The surface covered by the binder lay on a bacterial C-methyltransferase domain-containing protein. It centred on a short helix bearing alanines, an aspartate and an arginine, and extended to neighbouring strands, loops and part of a second helix.

Target sequence: MEEREQQGKRVVLWGGGSKAVSFLTRIEGSDSIEQVVDINPHKQGAFMPGTGQMVIAPADLRAAPPDTVIVANPVYEVEIGATLGSLGLSPELLCLDG

The binder was a nanobody (VHH) of 122 residues, which started as: QVQLQESGGGLVQAGGSLRLSCAVSGSSVSLIVMDWYRQAPGKQRELVASLGRYGSTNYADSVKGRFTITRDNAKNTVYLQMNSLKPEDTAVYYCHAIKEGPDEPGGFYHYWGQGTQVTVSS

Here is the predicted structure of the unmutated complex.
Amino acid sequence: MEEREQQGKRVVLWGGGSKAVSFLTRIEGSDSIEQVVDINPHKQGAFMPGTGQMVIAPADLRAAPPDTVIVANPVYEVEIGATLGSLGLSPELLCLDG
Amino acid sequence: QVQLQESGGGLVQAGGSLRLSCAVSGSSVSLIVMDWYRQAPGKQRELVASLGRYGSTNYADSVKGRFTITRDNAKNTVYLQMNSLKPEDTAVYYCHAIKEGPDEPGGFYHYWGQGTQVTVSS
Repeated sequence: MEEREQQGKRVVLWGGGSKAVSFLTRIEGSDSIEQVVDINPHKQGAFMPGTGQMVIAPADLRAAPPDTVIVANPVYEVEIGATLGSLGLSPELLCLDG
Repeated sequence: QVQLQESGGGLVQAGGSLRLSCAVSGSSVSLIVMDWYRQAPGKQRELVASLGRYGSTNYADSVKGRFTITRDNAKNTVYLQMNSLKPEDTAVYYCHAIKEGPDEPGGFYHYWGQGTQVTVSS
């Protein structure tokens, strides 16, 4: 996290559920993750509880292309990769430990 | 159905400026991601600028610092301000929109304008 931030790399977290909340509250430097992606339209435009990252829709990544996407639930890694590809993006994908 | 109509293209000398407009109907510009693409003769269409729903912007390296994408929600219009134009900027410019599909998470609707010609003479 800190190394990617110091090199100007943009990191987003995909999935705004409880795994994301746990991850963001436990790590140092979570404020360097400015945005969380979620497909649920009821979460988009709101902010993550406790840590305050804005929740955005997948399409918004066109205007804020990440270098790295952290996948909160590894079960969705393939689907998330396909969605990013359909947006013309090819960031590094990193899954949280499961 | 979202419909996009570009205007403002034309002939300009190098170093000059133009502002392209993209009028949007069928949706509010505040609810969609808006892009400008361009395609020069014999080249692939390339992304020039993007504007997200929450104000994020991204630009191709070749235009960064010279081009600015904005929107006016009251007029339901997106703009591309192009300054310090170079002959290499000569292309057909297309307005493009991406909308999230309501019943297909991760699916997207794509909408294209018909394009407007920008010609930059030396």

Nothing was tested in the laboratory; all structures and effects on binding were predicted by a model. Numbering runs sequentially along each chain and follows no antibody scheme. Each design was made by editing the best nanobody so far, called the reference, and was compared with it.

The first design carried S28P, at a CDR1 serine with no steady contact with the target. The predicted outcome was essentially no change in affinity. Proline made no steady contact either, which may explain why it was tolerated. The starting nanobody remained the reference.

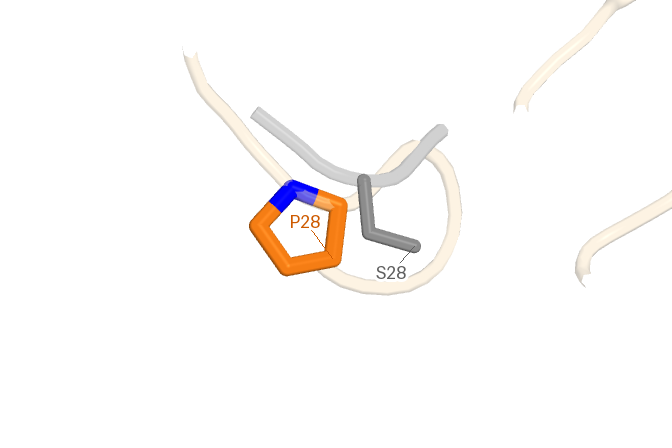
S28P is shown with the old side chain gray and the new one orange; target residues, blue in other close-ups, are too distant to be drawn. Throughout, dashed lines are the polar contacts of just the one model drawn; some don't hold up in repeat predictions, and the text doesn't count them.

D35E lengthened a CDR1 aspartate that formed a salt bridge with target R62. The result was predicted to be a far better binder and became the reference. Glutamate formed the same bridge, so its extra methylene perhaps let the charges meet at a better distance or angle.

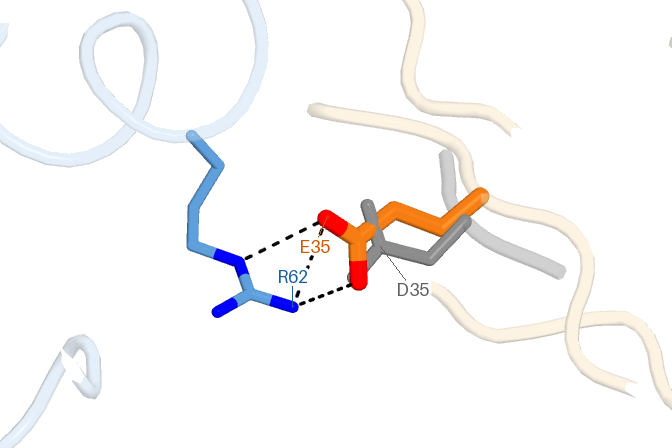
D35E is shown with target R62.

I98M replaced a CDR3 isoleucine that lay against target R62. With this edit, binding was expected to be better, and it was carried forward. Methionine touched target A59 as well as R62, probably because its longer, unbranched chain reached farther across the helix. Elsewhere, binder E100 gained contact with target P58, while binder Y54 lost target M54.

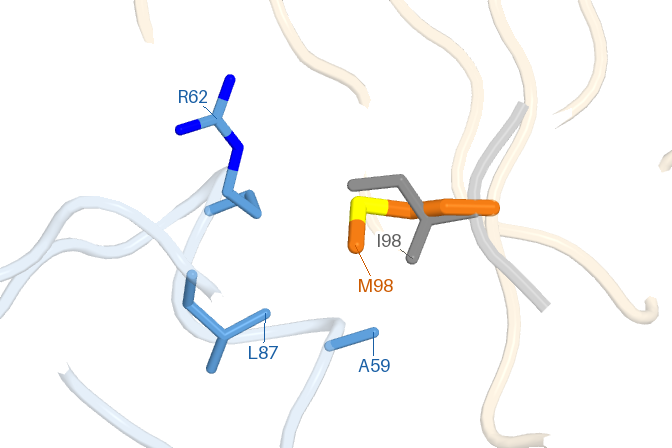
I98M is shown with target A59, R62 and L87.

Y54E put an acid in place of a CDR2 tyrosine that rested on target Q44, G45, I56 and D60. The predicted change in binding was a large decrease, and tyrosine stayed. The nanobody could not be placed reliably on the target, leaving its contacts unknown. Losing a broad ring and bringing negative charge near target D60 were both plausible causes.

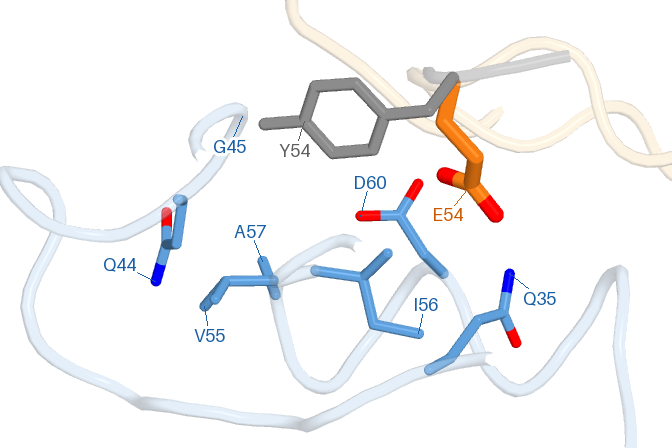
Y54E is laid onto the earlier design's pose near target Q44, G45, I56 and D60.

V33Q altered a CDR1 valine nestled against target A59 and D60. In this variant, the modelled association was far weaker than in the reference, and the edit was dropped. No dependable binding geometry emerged. Glutamine was probably too long, and perhaps too polar, for the space valine occupied.

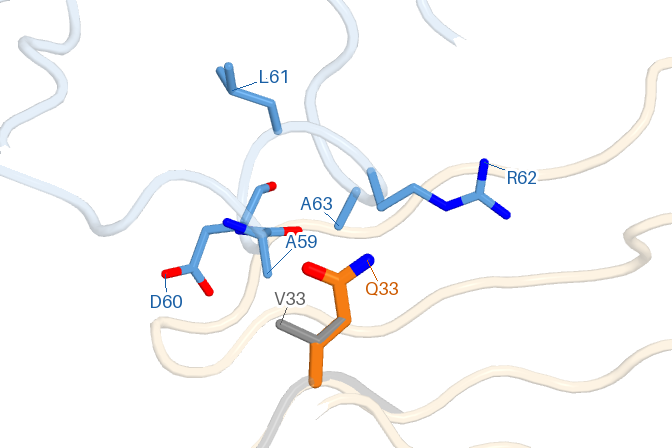
V33Q is overlaid on the earlier pose beside target A59, D60 and R62.

S50Q enlarged a CDR2 serine that touched target A63. The predicted outcome was a large loss of affinity, so serine was retained. The arrangement of the complex became uncertain. Contact between two such small residues implied a close approach, likely with little room for glutamine.

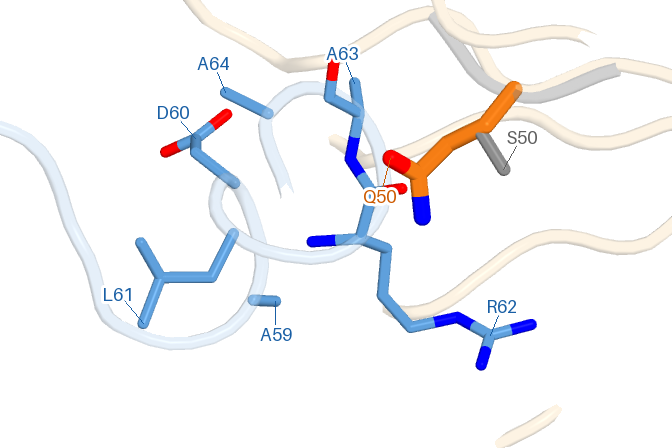
S50Q is overlaid on the earlier pose beside target R62, A63 and A64.

M98K introduced a positive charge where the binder's methionine met target A59 and R62. The model rated this a much worse binder, and it was set aside. No trustworthy complex was obtained. Lysine resembles methionine in length and flexibility, so the likelier problem was its charge, poorly suited to a nonpolar contact beside an arginine.

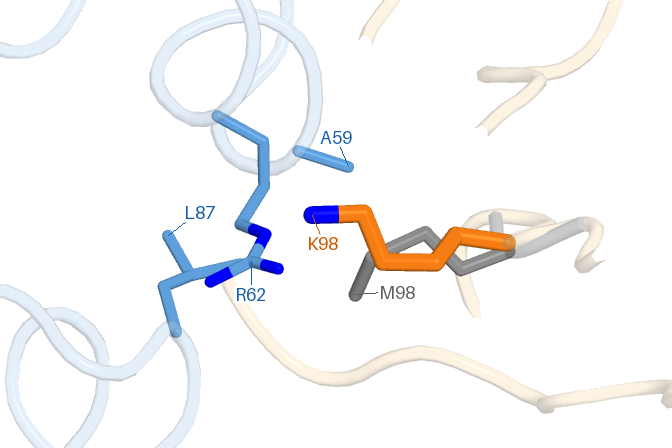
M98K is laid onto the earlier pose with target A59, R62 and L87.

The next design combined S56Y, M98L and G101D. In CDR2, S56 had hydrogen-bonded to target Q35 and touched A63; in CDR3, M98 had touched target A59 and R62, while G101 had no steady partner. With these edits, binding was expected to improve, and all three entered the reference. Y56 traded the hydrogen bond for packing against target Q35, A63 and A64, L98 kept methionine's partners, and D101 made no steady contact. The tyrosine's wider coverage was a plausible explanation, but no edit was tested alone.

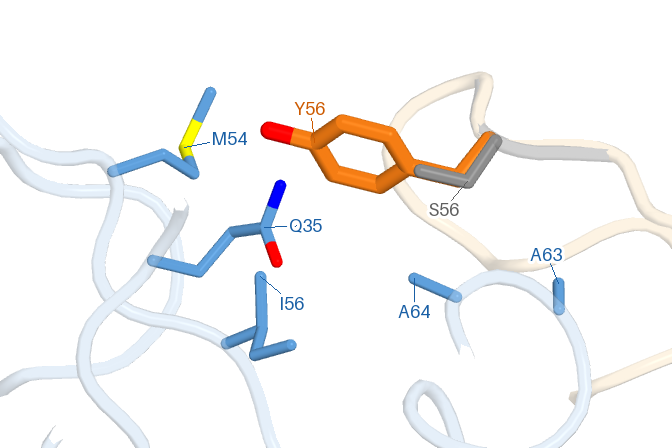
S56Y is shown with target Q35, A63 and A64 among its neighbours.

K99E reversed the charge of a CDR3 lysine that had no lasting target contact. The computed change in binding was a decrease, and lysine stayed. Glutamate found no partner either, although binder E100 gained packing against target A59. The contacts did not explain the loss.

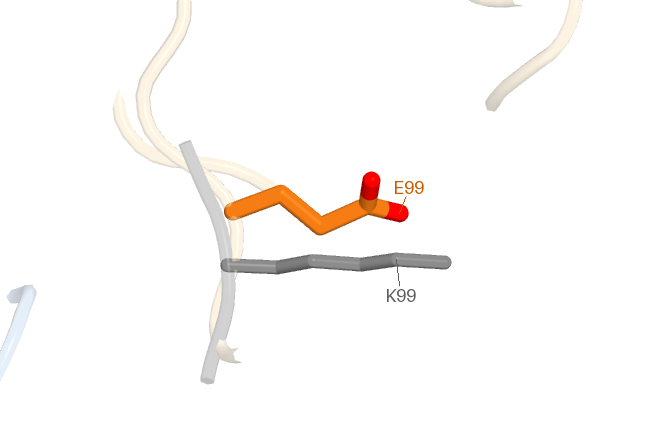
K99E is shown with no target residue close enough to draw.

S28P and K99E were then combined with Y109L in CDR3, all at positions without steady target contacts. In this variant, the modelled association was about as strong as in the reference, which was retained. None of the new residues engaged the target. The penalty seen with K99E alone was apparently offset, for reasons the contacts did not reveal.

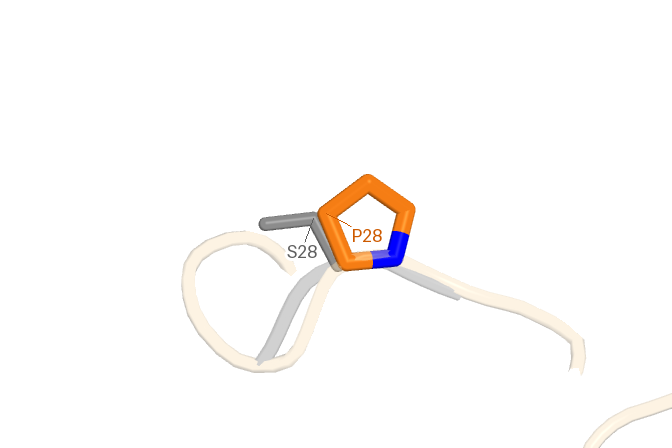
S28P is shown with no target residue within drawing range.

L98I, E104V and F108L came together in CDR3. L98 had touched target A59 and R62, E104 had no steady partner, and F108 had spanned both target helices through P58, A59, T83, S86 and L87. The predicted outcome was a large loss of affinity, and the edits were discarded. I98 kept only target R62, L108 kept only target L87, and V104 remained unengaged. Reduced packing probably outweighed a new hydrogen bond from binder R53 to target Q44, though each edit's share was unknown.

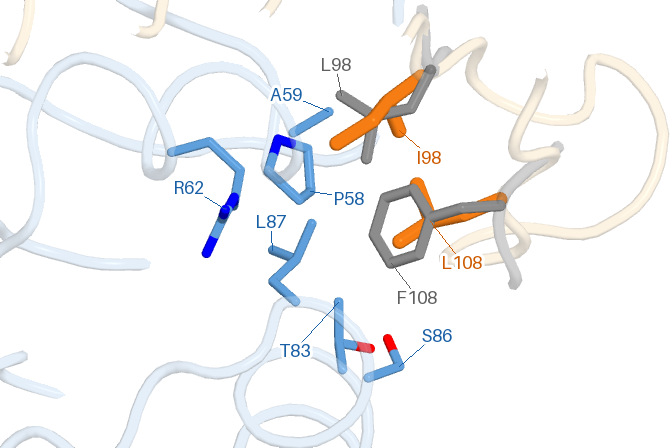
F108L and L98I are shown with target P58, A59, R62, T83, S86 and L87.

F108K alone replaced the ring that spanned those two helices. This was predicted to be a far worse binder, so phenylalanine stayed. Lysine hydrogen-bonded to target S86 and touched L87, but gave up P58, A59 and T83. Binder V33 also lost target D60, while binder R53, E100 and P105 gained contacts with target Q44, A59 and I39, respectively. A slender, charged chain apparently could not substitute for a broad nonpolar face.

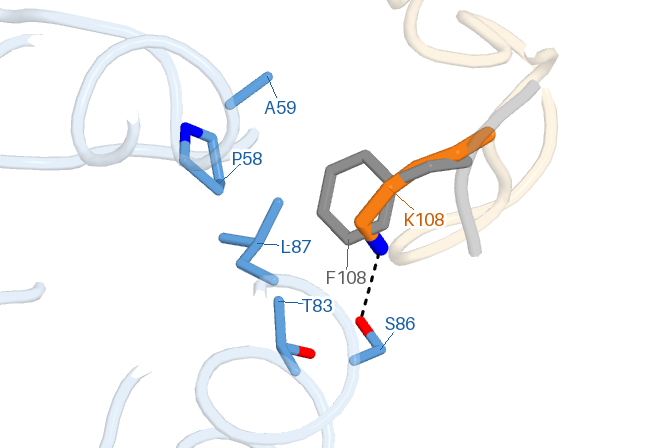
F108K is shown with target P58, A59, T83, S86 and L87.

G106Q added a side chain to a CDR3 glycine that only grazed target T83 and S86. With this edit, binding was expected to be comparable, and the reference was unchanged. Glutamine lay against target A82 and made a backbone hydrogen bond with S86. Such contacts at the rim may have done little more than replace interactions with water.

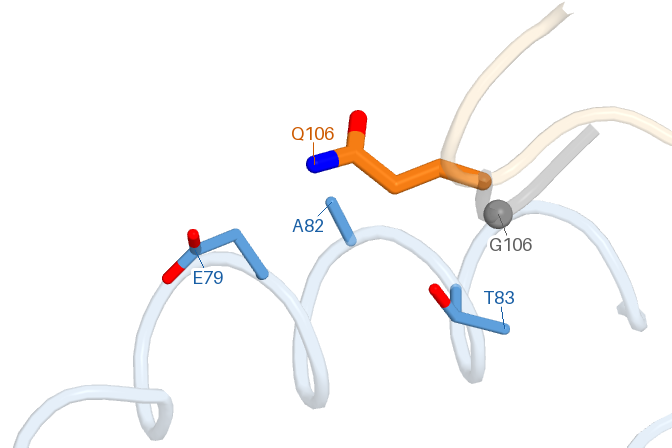
G106Q is shown with target E79, A82 and T83.

Another design joined V33K, Y54T and N58Y. V33 had touched target A59 and D60, Y54 had covered target Q44, G45, I56 and D60, and N58 in CDR2 had met target A63 and P65. The predicted change in binding was a steep decrease, and none was kept. The model found no convincing placement. Crowding at position 33 and loss of the ring at 54 would fit the earlier single edits, but N58Y could not be judged separately.

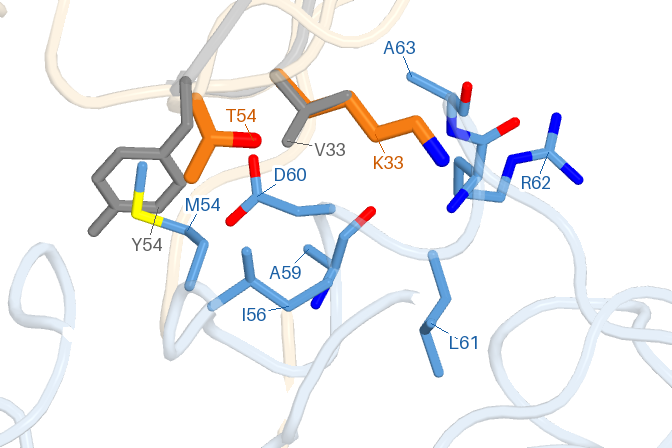
Y54T and V33K are laid onto the earlier pose near target I56, A59, D60 and R62.

V33L added one carbon to the valine beside target A59 and D60. In this variant, the modelled association was weaker than in the reference, and valine stayed. Leucine touched target R62 instead, and binder L98 lost its own contact with that arginine. Since leucine is also nonpolar, this suggested that size and shape mattered here, consistent with the glutamine and lysine designs.

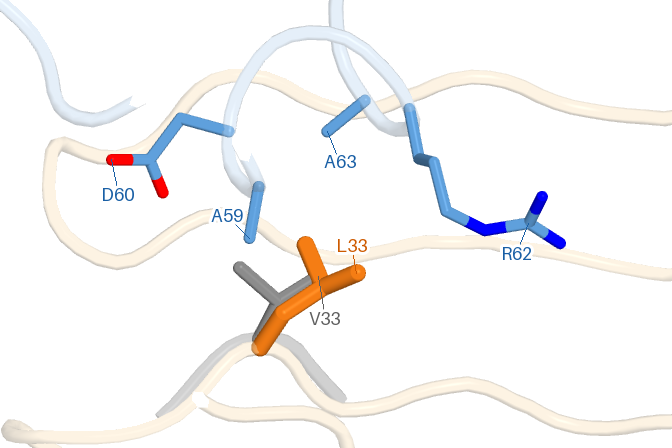
V33L is shown with target A59, D60, R62 and A63.

E100D shortened a CDR3 glutamate that touched target P58 and hydrogen-bonded to the backbone of A59. The predicted outcome was a loss of affinity, and the edit was dropped. Aspartate kept the hydrogen bond but lay against A59 instead of P58. Binder Y54 lost target Q44 and gained a hydrogen bond to the G45 backbone, while binder P105 reached target I39. The shorter acid may have held its bond only by shifting the surrounding interface.

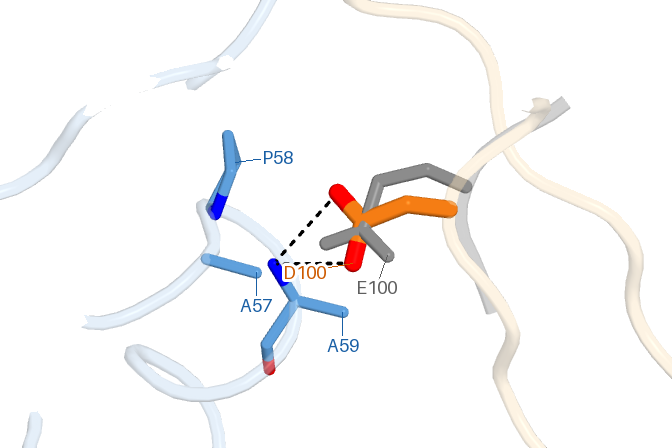
E100D is shown with target A57, P58 and A59.

R53L, G106F and F108S were made together. In CDR2, R53 had held target D60 through a salt bridge, packing and a backbone hydrogen bond; G106 had brushed target T83 and S86, and F108 had bridged the two helices. The model judged this a much worse binder, and the reference stood. Its position on the target was unresolved. Removing both the salt bridge and the ring at 108 probably cost more than a ring at 106 could return, although the effects were not separated.

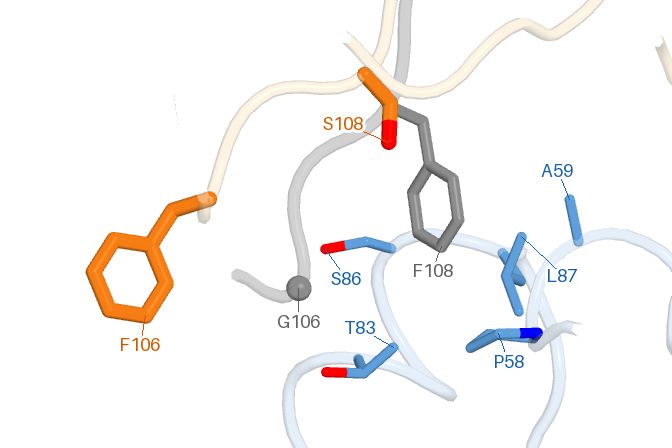
F108S and G106F are laid onto the earlier pose with target P58, A59, T83, S86 and L87.

The best design overall carried D35E, S56Y, I98L and G101D. It had a confidently modelled interface and was predicted to bind far better than the starting nanobody.

Final sequence: QVQLQESGGGLVQAGGSLRLSCAVSGSSVSLIVMEWYRQAPGKQRELVASLGRYGYTNYADSVKGRFTITRDNAKNTVYLQMNSLKPEDTAVYYCHALKEDPDEPGGFYHYWGQGTQVTVSS

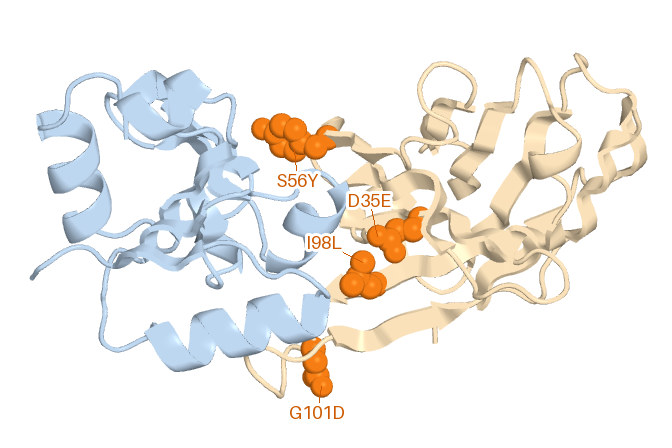
The whole final complex is shown with the target pale blue, the binder pale orange and the side chains that differ from the start as orange spheres.

The predictions favored a binder that paired both charges on the target's short helix. Binder R53 met target D60, while binder E35, preferred to aspartate, met target R62 alongside a hydrogen bond from framework Y37. Close to that helix, they favored a compact valine at binder position 33, a small serine at 50, and methionine or leucine at 98 to reach both target A59 and R62. Glutamate suited position 100, where it met target P58 and the A59 backbone. Broad aromatic side chains at binder positions 54 and 108 covered the flanks, with tyrosine at 56 supported only as part of a combination. The changes to avoid, on these predictions, were longer side chains at 33 or 50, positive charge at 98, a shorter acid at 100, an isolated charge reversal at 99, and loss of the ring at 54 or 108.